The target is the response regulatory domain of APRR5, a two-component response regulator-like protein from Arabidopsis thaliana. Its site spans helices, strands and connecting loops, offering both hydrophobic side chains and exposed backbone.

Target sequence: RVLLVEADDSTRQIIAALLRKCSYRVAAVPDGLKAWEMLKGKPESVDLILTEVDLPSISGYALLTLIMEHDICKNIPVIMMSTQDSVNTVYKCMLKGAADYLVKPLRRNELRNLWQHVW

The binder is a 126-residue nanobody, with starting sequence: QVQLVESGGGLVQPGGSLRLSCAASGFTSRISSFQFLGWFRQAPGQGLEAVAAISVYSGRTYYADSVKGRFTISRDNSKNTLYLQMNSLRAEDTAVYYCAAIRYNDPIIGDPTSYWGQGTLVTVSS

All structures and binding effects described here are computed, and none is measured. Numbering is sequential along each chain and follows no antibody scheme.

Initially, the binder's framework, F36 and I102 cover a helical patch comprising target V87, V90, Y91 and M94. CDR2 lies along the target strand from D100 to V103, and CDR3 reaches the loop at target G97. Each step ranks a variant against the incumbent, the best design so far.

## Step 1: A53N, Y57N, P112S

Introducing A53N, Y57N and P112S lowers the binder's predicted affinity. In the incumbent, A53 rests against target Y91 and Y57 against target H117, while P112 grazes target G97. The variant cannot be placed reliably, so lost nonpolar packing is only a possible explanation. The starting design stays.

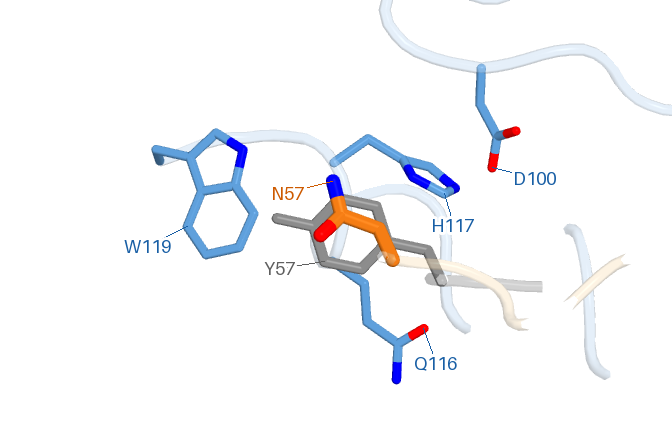
Y57N near target D100, Q116, H117 and W119, with the old side chain gray, the new one orange and target residues blue. These views use one predicted model apiece and draw its polar contacts as dashes; the text goes by what most predictions agree on, which may be fewer bonds.

## Step 2: S55G, R60E, Y62W

When S55G, R60E and Y62W are applied, binding is expected to weaken. The incumbent's S55 hydrogen-bonds to target D100, R60 pairs with target E110, and Y62 bonds to the backbone of target Y101. Glycine lacks the hydroxyl, glutamate could repel target E110, and tryptophan may crowd the strand, but no dependable model separates these possibilities. The replacements are dropped.

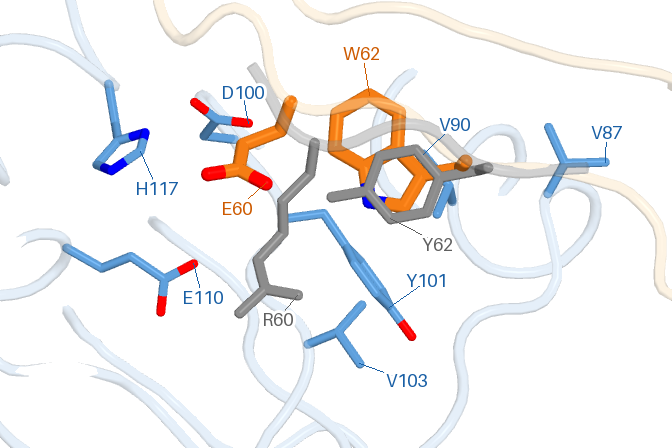
Y62W and R60E with target V90, Y101, V103 and E110.

## Step 3: Y62K, P112Q

The pair under evaluation is Y62K and P112Q, and the result is a far looser predicted binder. The incumbent's Y62 ring lies against target V87, V90, Y101 and V103, a hydrophobic surface that probably suits lysine poorly. The variant's placement is uncertain, and P112Q may contribute. The incumbent stands.

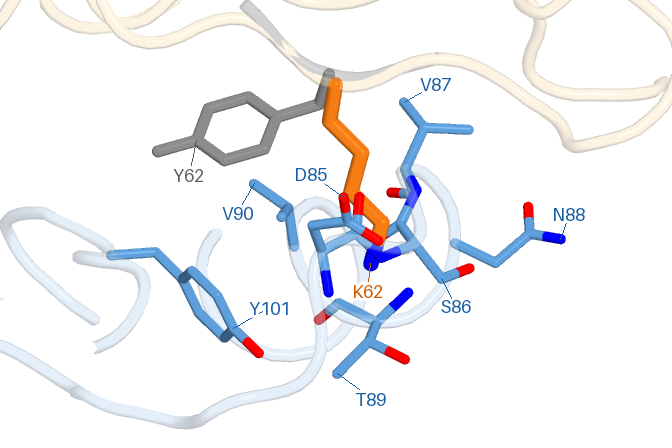
Y62K, laid onto the earlier design's pose, with target D85, V87, V90 and Y101.

## Step 4: F36I, A53R, S58Q

If the binder undergoes F36I, A53R and S58Q, its complex is predicted to form less readily. Beforehand, F36 covers target V90 and M94, A53 meets target Y91, and S58 only skims the site. A long, charged arginine may fit badly against the helix, although no trustworthy structure supports this inference. Nothing is carried forward.

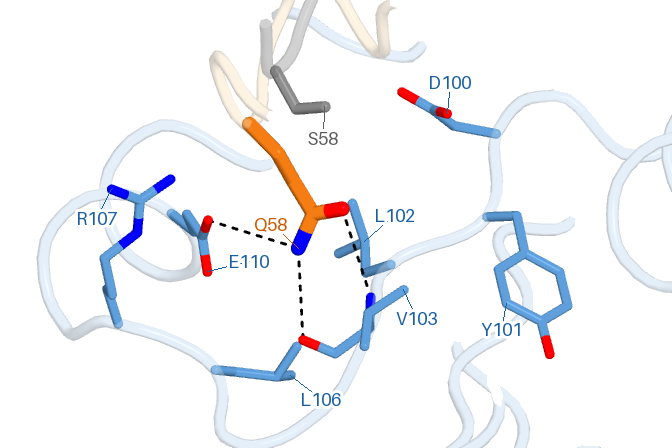
S58Q with target D100, L102, R107 and E110.

## Step 5: R60L, Y104R

With R60L and Y104R, the modelled binder holds the target more firmly and becomes the incumbent. Where Y104 bonds to the backbone of target M94, R104 bonds to that of target K74, I76 and G97, as suits a long side chain able to donate hydrogen bonds to carbonyls. L60 touches target L102 but gives up the salt bridge to target E110. The contacts suggest that R104 drives the gain, though neither replacement is isolated.

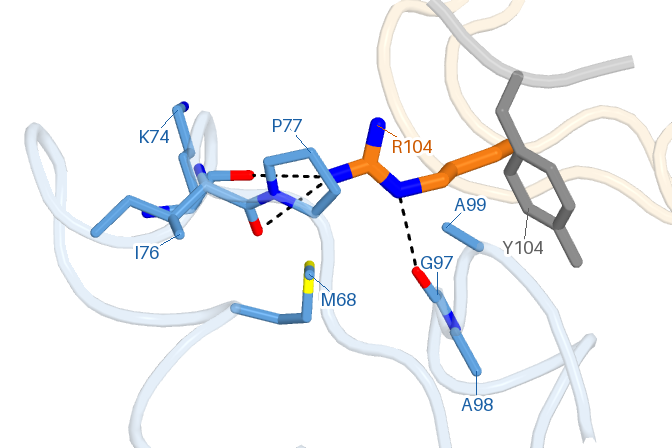
Y104R with target K74, I76, G97 and A99.

## Step 6: Y57S, S58R

Introducing Y57S and S58R reduces computed affinity. S57 gains a hydrogen bond to target D100, but R58 loses the bonds that serine makes there and leans on target H117 instead. Packing against target L102 and V87 also diminishes, suggesting that CDR2 sits less well. The incumbent is kept.

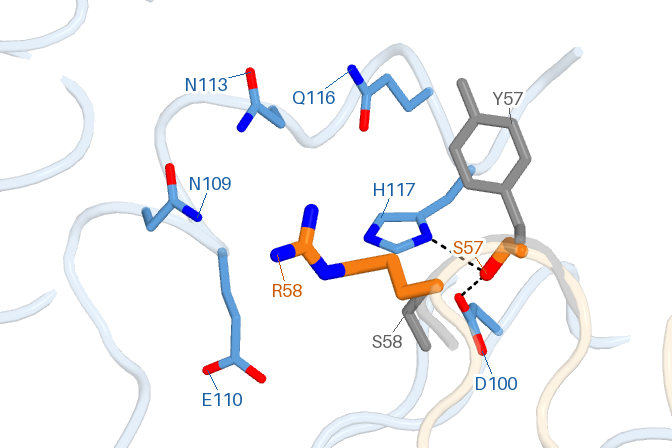
S58R and Y57S with target D100, E110 and H117.

## Step 7: Y57H, L60I

When Y57H and L60I are applied, predicted binding persists about unchanged. H57 keeps a ring against target H117 and also reaches target Q116, while I60 takes over the contact with target L102. Similar chemistry plausibly explains the tie, and the incumbent remains.

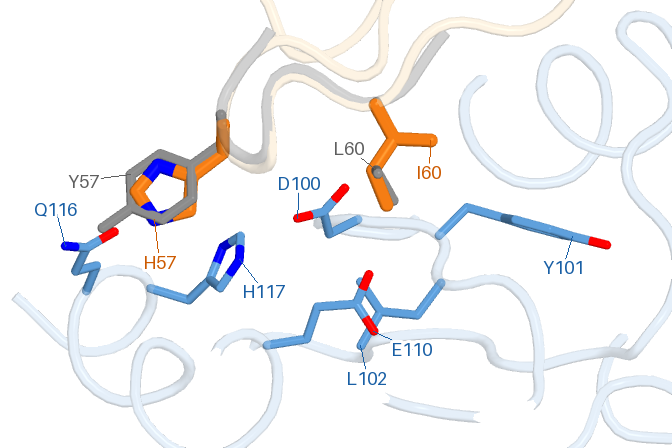
Y57H and L60I with target L102, Q116 and H117.

## Step 8: F36L, I102P, R104Y

Here F36L, I102P and R104Y are evaluated, giving a looser predicted binder than the incumbent. L36 keeps the phenylalanine's partners, but P102 loses target M94 and Y104 lacks the arginine's backbone hydrogen bonds. The CDR3 replacements therefore seem the likelier causes, and the variant is set aside.

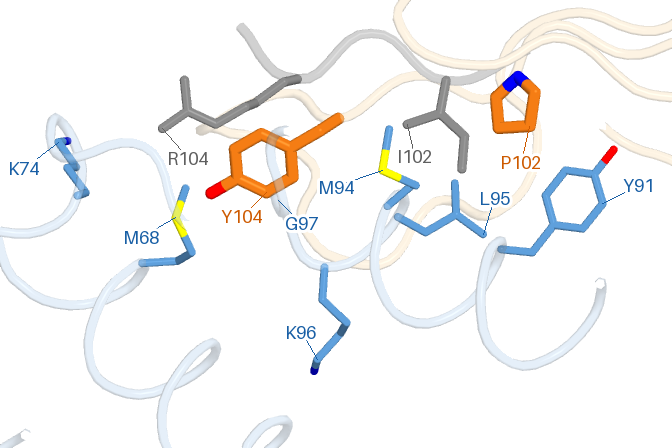
R104Y and I102P with target K74, Y91, M94, L95 and G97.

## Step 9: A53F, S55T, L60R

If the binder undergoes A53F, S55T and L60R, the complex is expected to form more readily. F53 lies against target V87 and Y91, where alanine makes little contact. T55 keeps the bond to target D100 and adds packing against target M94. The restored R60 regains its salt bridge to target E110 and its bond to the backbone of target V103, despite the nearby positive charge of target R107. All are carried forward, their separate contributions unresolved.

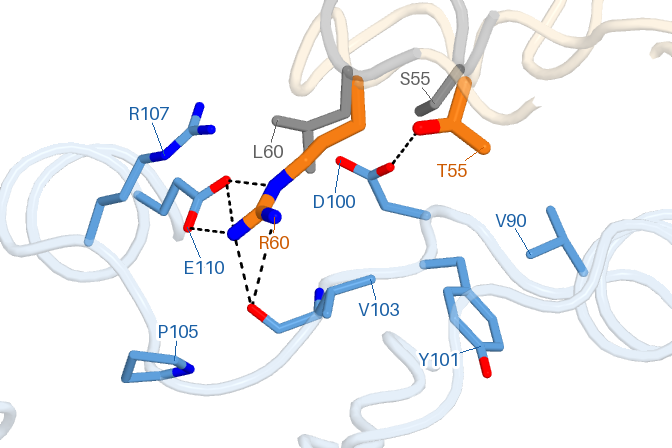
L60R and S55T with target D100, V103, R107 and E110.

## Step 10: F53Y, Y62E

With F53Y and Y62E, the binder is predicted to hold the target far less firmly, and no reliable arrangement emerges. As in step 3, a charge replaces the ring that covers target V90, Y101 and V103, and glutamate may also repel target D85. A cost from the new hydroxyl at binder position 53 cannot be excluded. The incumbent stays.

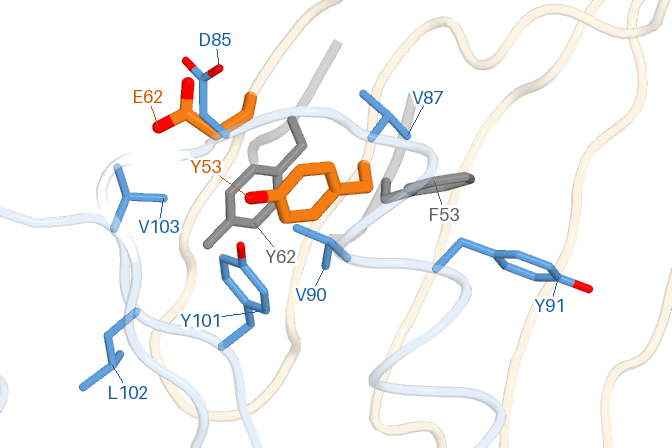
Y62E and F53Y with target D85, V87, V90, Y91 and Y101.

## Step 11: Q35N, F36L

Introducing Q35N and F36L raises predicted affinity, giving a new incumbent. Q35 merely rests against target A99, whereas the shorter N35 hydrogen-bonds to its backbone. L36 preserves contact with target Y91 and M94, although T55 loses its packing on the latter. The new bond is the most plausible source of the gain.

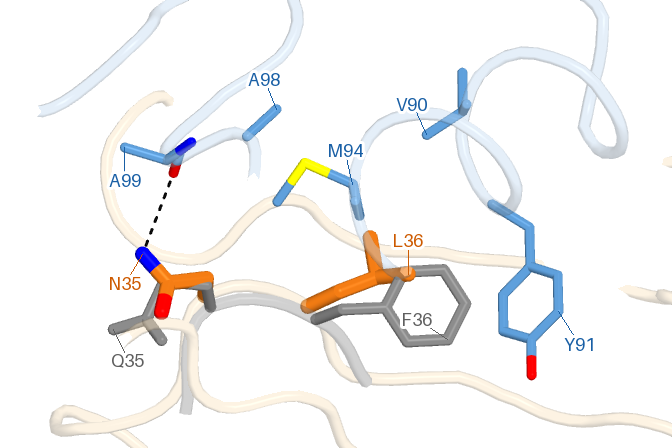
F36L and Q35N with target Y91, M94 and A99.

## Step 12: N35V, T55V

When N35V and T55V are applied, binding is expected to weaken greatly. V35 touches target M94, but its side chain cannot bond to target A99. Binder position 55 makes only glancing contact before and after, yet S58 and R60 lose backbone-mediated bonds to target D100 and V103, respectively. The polar network along the strand appears to loosen, and the variant is discarded.

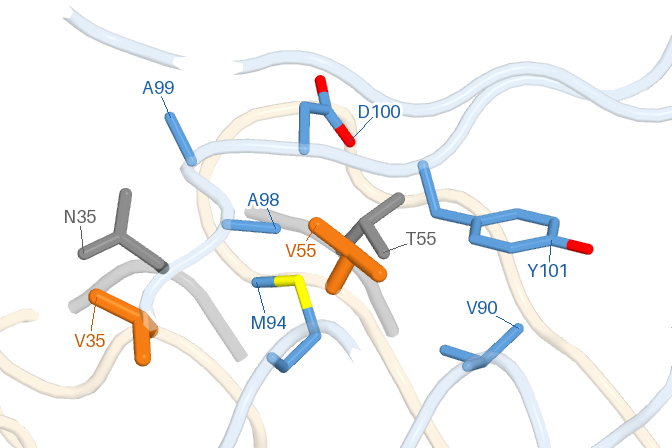
T55V and N35V with target M94, A99 and D100.

## Step 13: Y62I, I102V

Evaluating Y62I with I102V yields a looser predicted binder. I62 still meets the target helix but loses target Y101 and V103, including the backbone hydrogen bond, and the smaller V102 no longer reaches target M94. Hydrophobicity without sufficient reach seems inadequate, and neither replacement is kept.

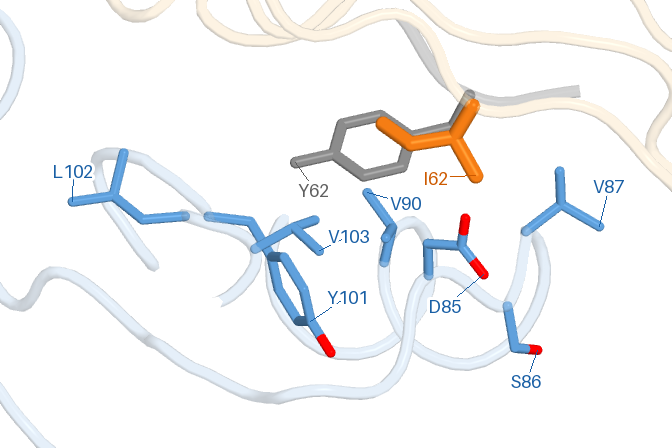
Y62I with target V87, V90, Y101 and V103.

## Step 14: R60K, P112T

If the binder undergoes R60K and P112T, the modelled complex forms about as readily. K60 loses the arginine's other contacts but retains the salt bridge to target E110, which suggests that charge supplies much of this position's value. T112 touches target G97 as proline does. The incumbent is retained.

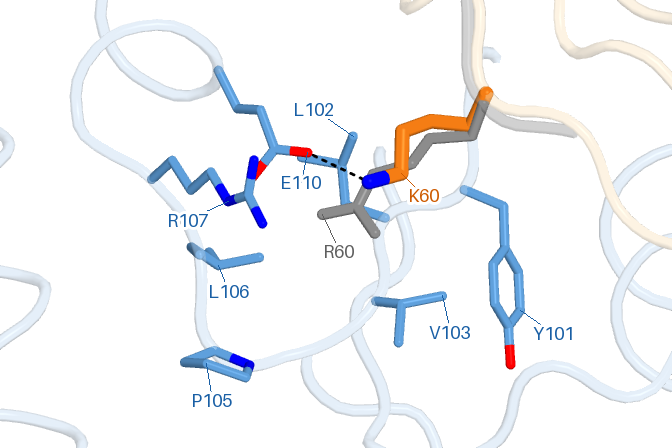
R60K with target V103, R107 and E110.

## Step 15: F53A, D106G

With F53A and D106G, the binder is predicted to hold the target about as firmly. A53 loses target V87 but keeps target Y91, and new helix contacts from binder L36, W39 and A50 may compensate. Binder position 106 has no stable partner in either form. The ring at position 53 thus appears dispensable, though the incumbent stays.

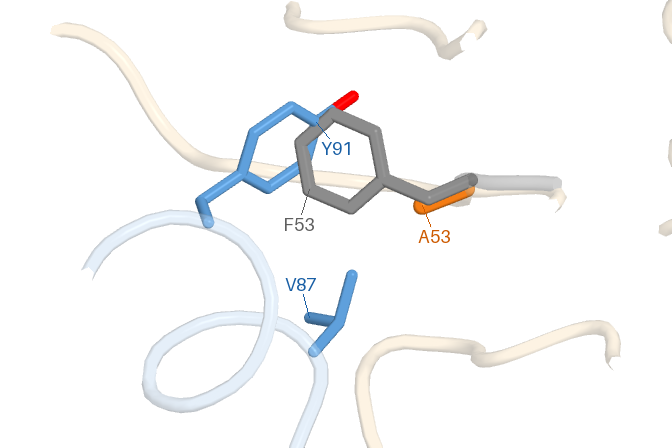
F53A with target V87 and Y91.

## Step 16: Y57T, R104V, P112F

Introducing Y57T, R104V and P112F sharply lowers predicted affinity. T57 still touches target H117, but V104 loses target A99 and the backbone bond to target K74. F112 meets target L95 instead of G97, and binder I102 loses target M94. A disturbed CDR3 is the likely explanation, and the replacements are rejected.

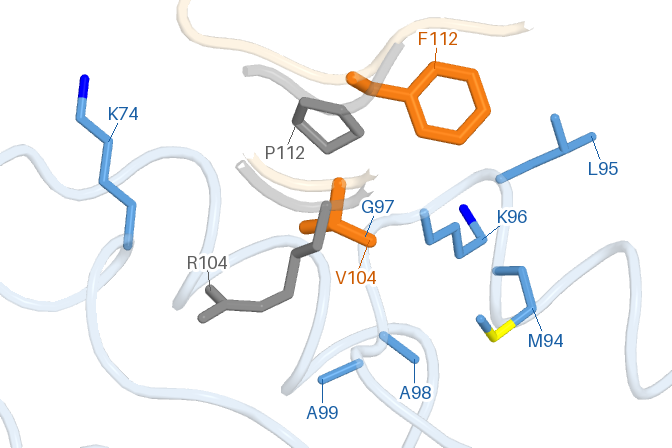
R104V and P112F with target K74, L95, G97 and A99.

## What the predictions favor

The best design overall is the incumbent from step 11, which carries Q35N, F36L, A53F, S55T and Y104R. It is predicted to bind far better than the start, through a confidently modelled interface.

Final sequence: QVQLVESGGGLVQPGGSLRLSCAASGFTSRISSFNLLGWFRQAPGQGLEAVAFITVYSGRTYYADSVKGRFTISRDNSKNTLYLQMNSLRAEDTAVYYCAAIRRNDPIIGDPTSYWGQGTLVTVSS

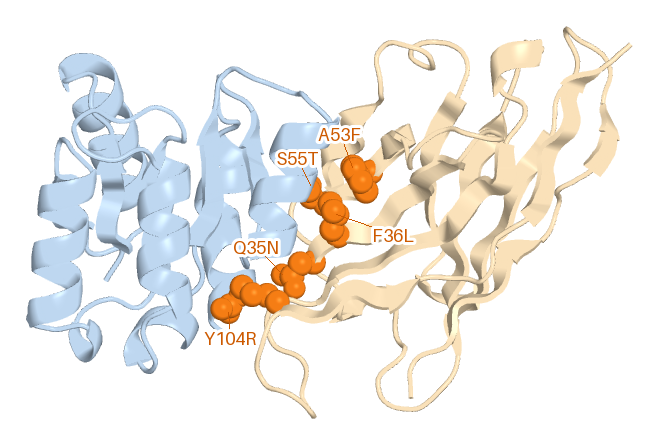
The final complex, with the target pale blue, the binder pale orange and side chains that differ from the start as orange spheres.

The predictions favor a binder that covers the target's hydrophobic helix while hydrogen-bonding to the backbone beside it. Binder L36, F40 and I102 supply nonpolar cover around target Y91 and M94, and position 53 accepts alanine or phenylalanine. Tyrosine is preferred at binder position 62, where it joins packing to a backbone bond; every variant replacing it ranks lower, although each also carries other replacements.

Around this core, the models favor asparagine at binder position 35 for target A99, serine at 58 for target D100, arginine at 104 for the backbone near target K74, and arginine or lysine at 60 for target E110. Binder K68 and D111 add salt bridges to target D85 and K74, respectively, and position 57 accepts tyrosine or histidine. The combined replacements argue most strongly against a charge at binder position 62 and against exchanging the hydrogen-bonding side chains at 35 and 104 for valine.